# Fitting a nanobody to the loops and strands of RlpA

How does a protein grip a surface where greasy and charged groups lie side by side? Covering a nonpolar side chain is usually favorable, but covering a charge or a backbone polar group is costly unless a partner replaces the water it loses. This site on the endolytic peptidoglycan transglycosylase RlpA from Devosia presents all of these on a patch of loops and strands. The binder is a nanobody (VHH) of 126 residues. All structures and binding outcomes here are computed, not measured.

Target sequence: MTKKAVLAAASVAALLLSSSAAYAQCGGASWYGPGFNGKVAASGEVFNQDAMTAAHRTLPFGTKVEVTDQNTGKTVEVTINDRGPFHGKRIIDLSKGAAAALGFQNRGVTSVCIAEK

Starting nanobody: QVQLVESGGGLVQAGDSLRLSCAASGRTFSDYAMGWFRQALGKEREFVAVIRSVDLRTYYTDSVKGRFTISRDNAKNTVYLQMNSLKPEDTAVYYCARGAGLGFDGLPLPEAYAYWGQGTQVTVSS

Modelled complex:
């Protein structure tokens, strides 16, 4: 009984810590895909430009990230499977599919905040 | 695993040319940007040149523009640095590096590269 209660308390604490740790790196975002589809990303996964994935400098591969467009408030969830961007002030580059879902594909760039889930 | 092995370094006189080669092992050479860095004695490692995988665009540090040419042969998994009109200031250990991600940024930043060769010494005497 005490072990189950401790595990339940740990689960609740883990959920609360995940929620309270939601913030946040903010900065520029762009997207990529054309020319890279089918190539092997830094994670070792085959890059699918239509999947909900992104490149980030340091987050572990497999990290799920909520990306919020600062101008529209729209959000998407992406999985980190690649490295970059390293040039300029961008903090994340989304797949084509993720940029389309976030609604900025035609603009090419946007301002976002990201939070680990 | 990716391994990078440089060759072609040596001792030359000012005004001479050298061609460095970097042979890459691994299946994904053609998918990634490849770069050259150099480190002179007592200095930090500095960017020299990069060639991208997708559009084969090249970028150079200002001090080598017009004298150095980076190229790649994806069939041989090899990247080259042709160094013309060498100066004593070009004396350094030259390192080959492979980009860390599929994107085409990180040009001057060593942290944008995930794999490094052992280096080859280039010495240019006056």
């Amino acid at each position: 009984m005490t072990k189950k209660a401790v595990l339940a308390a740990a689960s609740v604490a883990a959920l609360l810590l995940s929620s309270s740790a939601a913030y946040a790196q903010c900065g520029g975002a762009s997207w990529y895909g054309p020319g890279f589809n089918g190539k092997v990303a830094a994670s070792g996964e085959v890059f699918n430009q239509d999947a909900m994935t992104a490149a980030h400098r340091t987050l572990p591969f497999g990290t799920k990230v909520e990306v919020t467009d600062q101008n529209t408030g729209k959000t998407v969830e992406v999985t980190i499977n690649d490295r970059g961007p390293f040039h300029g002030k961008r903090i994340i580059d989304l797949s084509k599919g993720a940029a389309a879902a976030l609604g900025f594909q035609n603009r090419g760039v946007t301002s976002v905040c990201i939070a680990e889930k | 695993q990716v391994q990078l092995v440089e060759s072609g370094g040596g001792l030359v006189q000012a005004g001479d040319s050298l061609r460095l080669s970097c042979a890459a092992s691994g299946r994904t050479f053609s998918d990634y940007a490849m770069g050259w860095f150099r480190q002179a004695l007592g200095k930090e490692r500095e960017f020299v040149a990069v060639i991208r995988s997708v559009d084969l665009r090249t970028y150079y540090t200002d001090s080598v523009k017009g004298r150095f040419t980076i190229s790649r042969d994806n069939a041989k998994n090899t990247v080259y640095l042709q160094m013309n009109s060498l100066k004593p200031e070009d004396t350094a250990v030259y390192y080959c590096a492979r980009g860390a991600g599929l994107g085409f940024d990180g040009l001057p930043l060593p942290e944008a590269y995930a794999y490094w060769g052992q280096g080859t010494q280039v010495t240019v005497s006056s």

Residues are numbered sequentially along each chain, not by an antibody scheme. Every mutation is in the binder, and each mutant is built on and compared with the running best, initially the starting design.

## 1. F104R

The binder's F104, in CDR3, has no steady contact with the target. Could arginine here give a tighter hold?

Result: No, the predicted hold is far looser, and the starting design stays. The mutant has no reliable placement on the target. Contacts do not explain this, though the aromatic ring may help support the shape of CDR3.

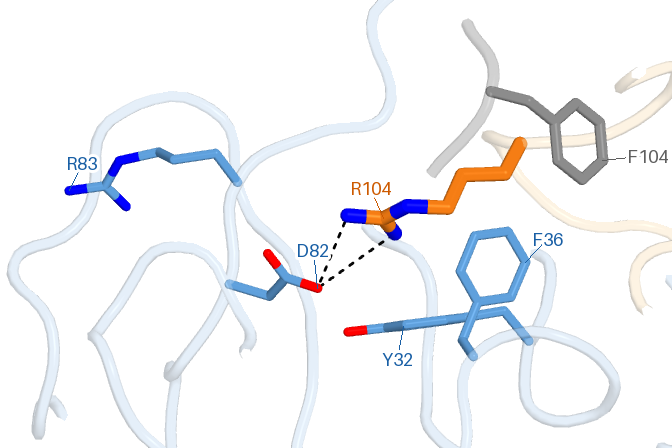
F104R near the target's Y32, F36, D82 and R83, with the old side chain gray, the new one orange and target residues blue. Throughout, dashed lines are the polar contacts of just the one model drawn; the text counts only contacts that most of the models share.

## 2. A112I

A112, in CDR3, rests against the target's F86. Does the larger isoleucine make this a better binder?

Result: No, a much worse one by prediction, so alanine stays. No convincing complex emerges. A methyl group may be all that fits beside the F86 ring, leaving a branched side chain to crowd it.

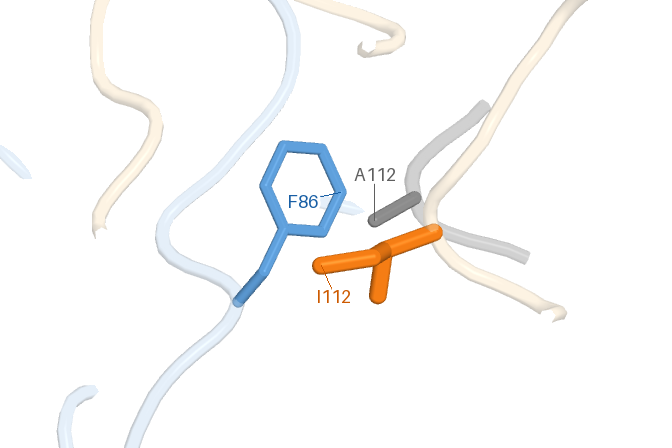
A112I beside the target's F86.

## 3. Y32A

The binder's Y32, in CDR1, hydrogen bonds to the backbone of the target's V40, A41 and A42. Does trimming it to alanine help or hurt?

Result: It hurts predicted binding badly and is dropped. The binder's position becomes uncertain. Alanine has neither the reach nor the hydroxyl of tyrosine, so that stretch of target backbone probably loses its partner.

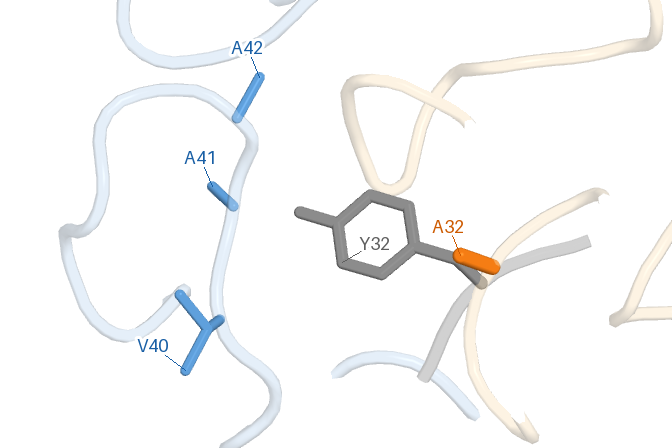
Y32A with the target's V40, A41 and A42.

## 4. L102A

L102, in CDR3, nestles among the target's F36, K39, V40, A41, F47 and D82, and its backbone hydrogen bonds to D82. Could alanine tighten the hold?

Result: No, the computed hold is far looser, and leucine remains. No dependable binding mode is found. Alanine could in principle keep the backbone bond, so the likelier loss is the nonpolar bulk that fills this pocket.

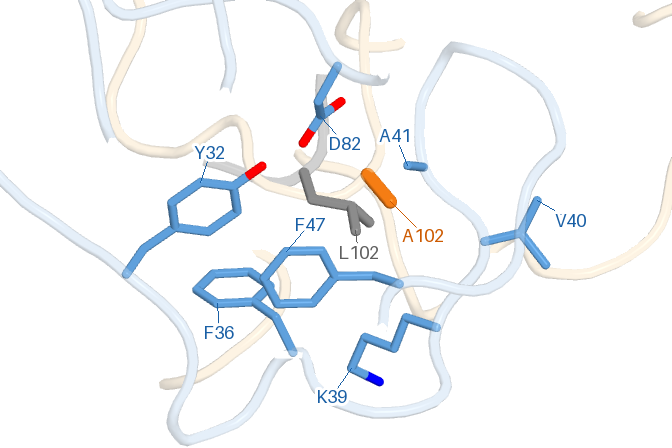
L102A overlaid on the earlier design's pose, among the target's Y32, F36, K39, V40, A41, F47 and D82.

## 5. L102F

The same leucine touches the rings of the target's F36 and F47. Does giving it a ring of its own, as phenylalanine, make a better binder?

Result: No, the prediction is much worse, and the mutation is set aside. The mutant does not settle convincingly on the target. Phenylalanine is greasy too, so its larger, flat shape is the likely problem.

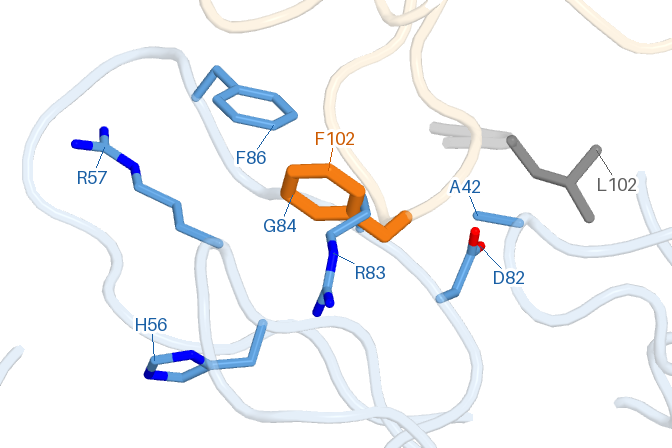
L102F overlaid on the earlier design's pose, with the target's A42, H56, R57, D82, R83, G84 and F86.

## 6. V54I

V54, in CDR2, lies against the target's G35 and F36. Does lengthening it to isoleucine help or hurt?

Result: It helps predicted binding, and V54I joins the running best. I54 touches the same residues, while the binder's Y32 now also leans on the target's V40. Glycine leaves the target's backbone exposed, and the extra carbon plausibly covers it and the neighboring ring more fully.

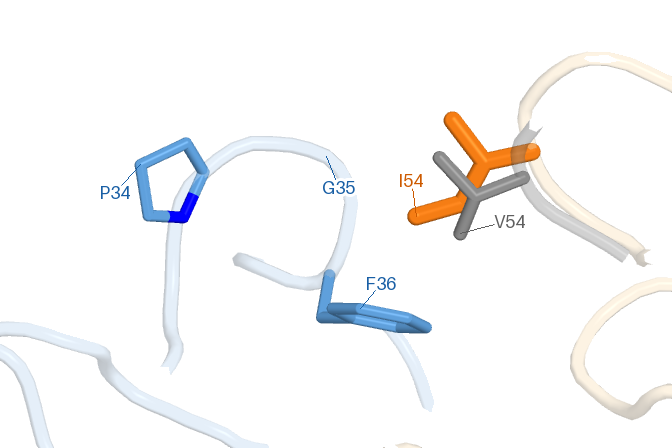
V54I with the target's P34, G35 and F36.

## 7. L109V

In the running best, L109 of CDR3 only grazes the target's F86. Could the shorter valine give a tighter hold?

Result: No, the modelled hold is far looser, so leucine stays. The complex can no longer be placed with confidence. So faint a contact hardly explains this. Perhaps the loop needs a longer side chain here, or tolerates branching next to its backbone poorly.

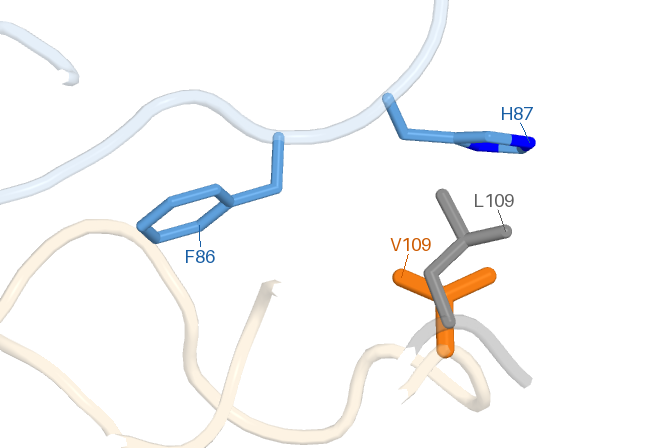
L109V overlaid on the earlier design's pose, near the target's F86 and H87.

## 8. D31Y

D31, in CDR1, sits against the target's K39, forms a salt bridge with it and hydrogen bonds to the backbone of V40. Does tyrosine make a better binder?

Result: No, a much worse one is predicted, and aspartate is kept. No trustworthy arrangement appears. Tyrosine cannot pair with the lysine's charge as a carboxylate does, and its bulk may also disturb the backbone bond.

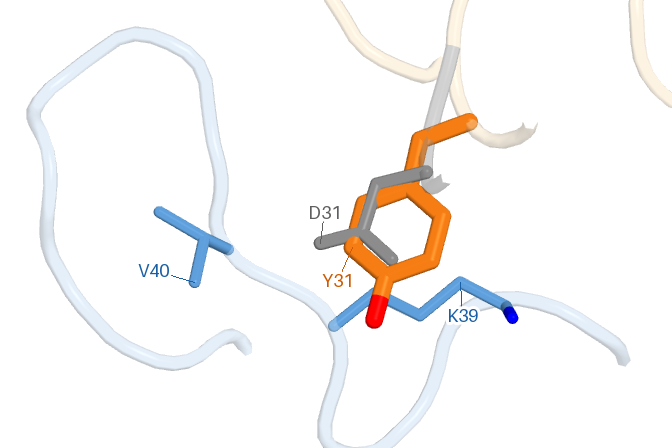
D31Y with the target's K39 and V40.

## 9. L109W

L109 still just brushes the target's F86. Does the broad ring of tryptophan help or hurt?

Result: It hurts predicted binding, though less than valine does, and is not kept. W109 lies against the target's H87, but the binder's D105 stops packing there, and the binder's Y32 stops packing on V40. The ring seems to win its contact by unsettling others.

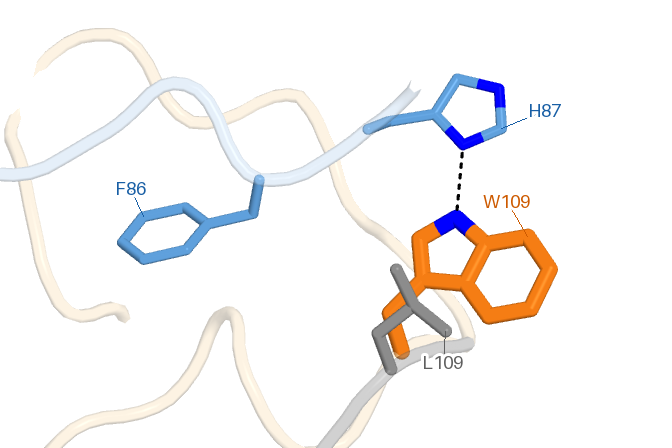
L109W with the target's F86 and H87.

## 10. Y32N

The binder's Y32 bonds to the target backbone from V40 to A42 and also leans on V40. Could asparagine, another hydrogen bonder, tighten the hold?

Result: No, the expected hold is far looser, and tyrosine stays. As with alanine, the binder finds no clear position. Polarity alone appears insufficient, probably because the ring is needed to carry the bonding group out to the target.

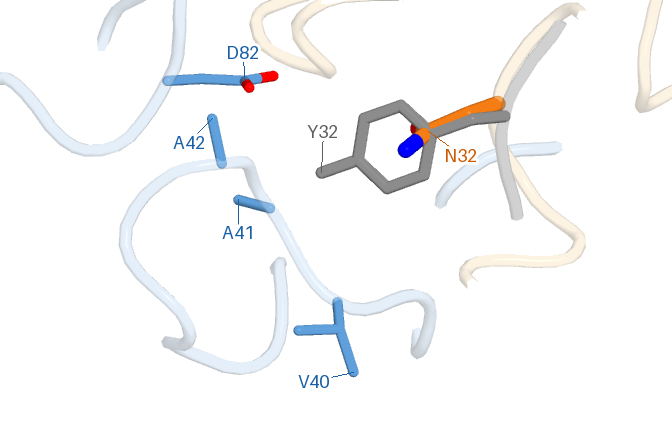
Y32N overlaid on the earlier design's pose, with the target's V40, A41, A42 and D82.

## 11. L102R

The pocket around the binder's L102 includes the target's acidic D82 as well as F36 and F47. Does positively charged arginine make a better binder?

Result: No, it is computed to be much worse and is discarded. No well-defined complex forms in the prediction. Any attraction to D82 is probably outweighed by forcing a long, charged group into a largely nonpolar space.

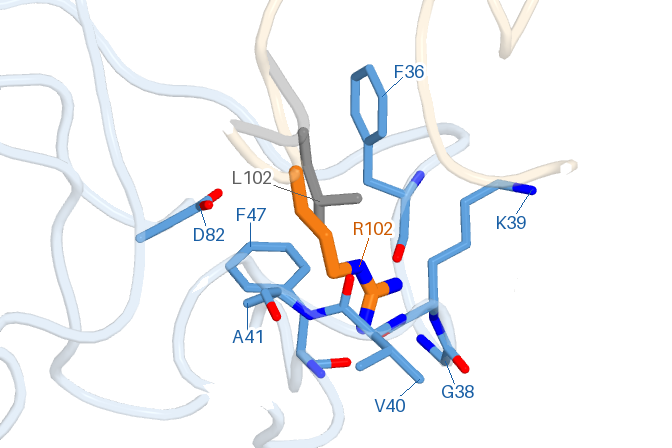
L102R overlaid on the earlier design's pose, among the target's F36, G38, K39, V40, A41, F47 and D82.

## 12. L102F with I54 present

L102 keeps its contacts, including the target's F36, which I54 also touches. In this background, does phenylalanine at 102 help or hurt?

Result: It again hurts predicted binding badly, leaving the running best unchanged. The placement is once more unreliable. The change in CDR2 apparently does nothing to make room for a ring.

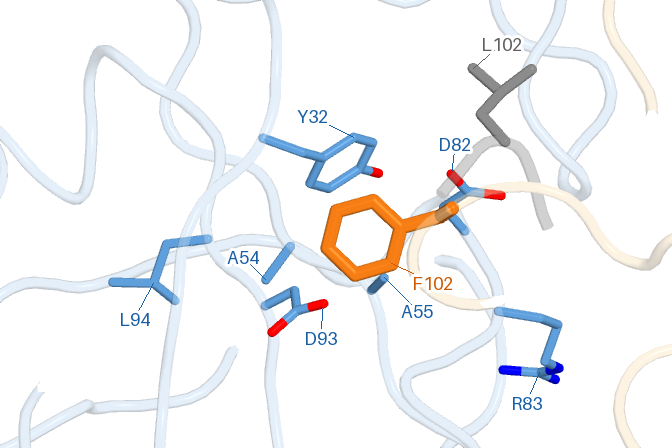
L102F overlaid on the earlier design's pose, with the target's Y32, A54, A55, D82, R83, D93 and L94.

## 13. L102D

L102 also touches the target's basic K39. Could aspartate, branched like leucine but negative, give a tighter hold?

Result: No, the predicted hold is far looser, and leucine remains. The mutant lacks a credible docking position. A carboxylate would be poorly hydrated here and would sit near the target's D82. Together, the mutants at 102 suggest a pocket that selects for both shape and nonpolar character.

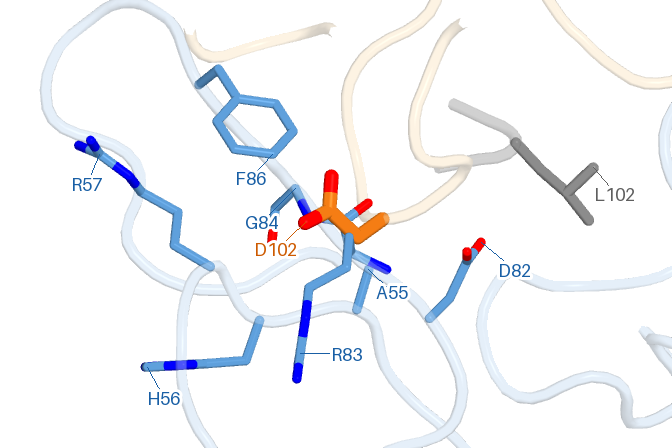
L102D overlaid on the earlier design's pose, with the target's A55, H56, R57, D82, R83, G84 and F86.

## 14. D105S

D105, in CDR3, touches the target's P85 and H87 and hydrogen bonds to the backbone of F86. It forms a salt bridge with the target's R90 but also lies near the like-charged D93. Does serine make a better binder?

Result: Yes, the prediction improves, and D105S is carried forward with V54I. S105 keeps the P85 contact and the bond to F86. The salt bridge and H87 contact go, as does the packing of the binder's Y32 on V40. A neutral hydroxyl escapes repulsion from D93 and is cheaper to bury, which plausibly outweighs those losses.

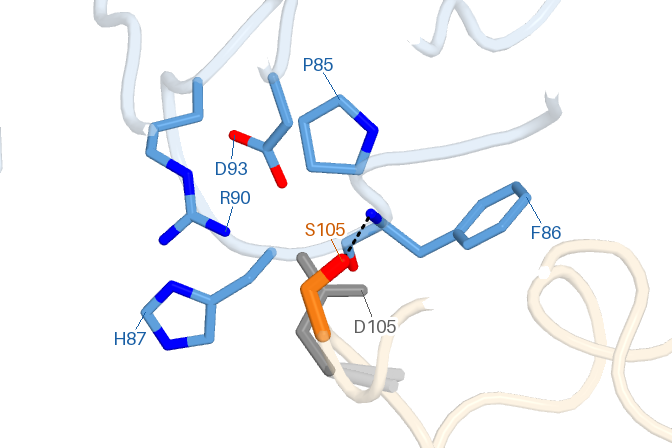
D105S with the target's P85, F86, H87, R90 and D93.

## 15. P108R

P108, in CDR3, makes no lasting contact with the target. Does arginine help or hurt?

Result: It helps predicted binding, and P108R joins V54I and D105S in the running best. R108 makes no lasting contact either, so the contacts leave the gain unexplained. Removing proline's backbone constraint or changing the binder's charge could contribute.

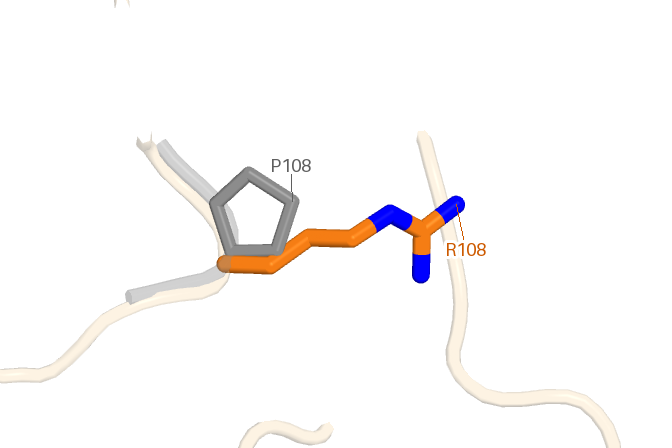
P108R, with no target residue close enough to be drawn.

## 16. A112V

A112 still rests on the target's F86. Could valine, a smaller step up than isoleucine, tighten the hold?

Result: No, the modelled hold is far looser, so alanine stays. V112 still touches F86, but the binder's S105 loses both its contact with P85 and its bond to the F86 backbone. Added bulk probably pushes CDR3 away from this target loop, which would also account for the isoleucine outcome.

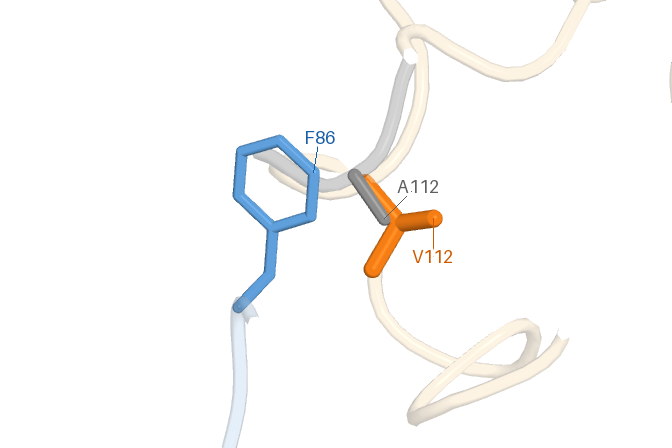
A112V beside the target's F86.

## 17. L109M

L109 remains in marginal contact with the target's F86. Does flexible methionine make a better binder?

Result: No, it is predicted to be about the same, and leucine is retained. M109 skims F86 just as lightly. Methionine is close to leucine in size and, unlike valine, unbranched near the backbone, which may be why it fits where valine and tryptophan fare poorly.

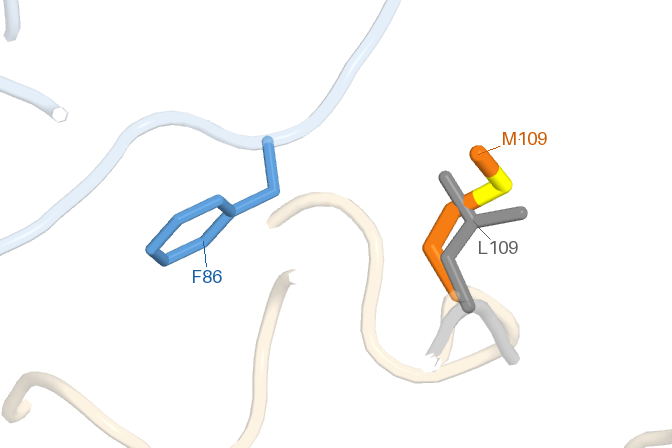
L109M beside the target's F86.

## The overall best design

The best design carries V54I, D105S and P108R. It is predicted to bind far better than the starting nanobody, with a confidently modelled interface. In it, I54 also reaches the target's K39, and the binder's F104 rests on the target's F36.

Final sequence: QVQLVESGGGLVQAGDSLRLSCAASGRTFSDYAMGWFRQALGKEREFVAVIRSIDLRTYYTDSVKGRFTISRDNAKNTVYLQMNSLKPEDTAVYYCARGAGLGFSGLRLPEAYAYWGQGTQVTVSS

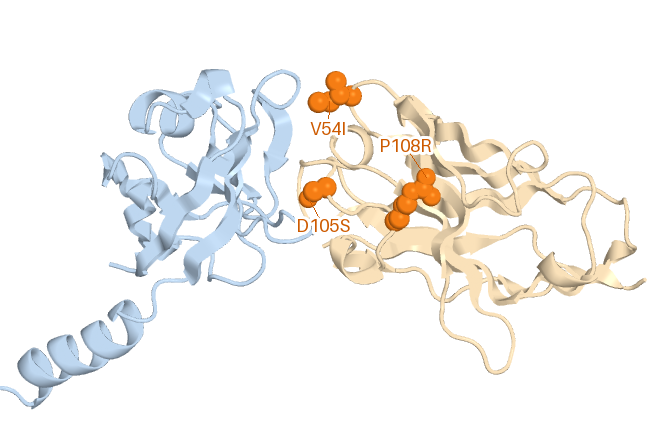
The whole final complex, with the target pale blue, the binder pale orange and the side chains that differ from the start as orange spheres.

## What this target wants

The predictions favor leucine at binder position 102, filling the pocket around the target's F36, A41 and F47 while its backbone bonds to D82. In CDR1, they favor an acid at 31 for the target's K39 and tyrosine at 32 for the backbone from V40 to A42. The binder's T28 also touches V40, but is untested. Isoleucine at 54 is preferred to valine over the target's G35 and F36.

Around the target's F86, the predictions favor modest side chains: alanine at 112, neutral serine at 105, and leucine or methionine at 109. The binder's A100, also untested, lies against the same ring. Phenylalanine at 104 and arginine at 108 are favored for reasons the contacts do not settle.

The changes to avoid, by these predictions, are shrinking, enlarging or charging residue 102, shortening the tyrosine at 32, trading the acid at 31 for a ring, and adding bulk beside F86. A salt bridge deserves a second look when it also places an acid near the target's D93.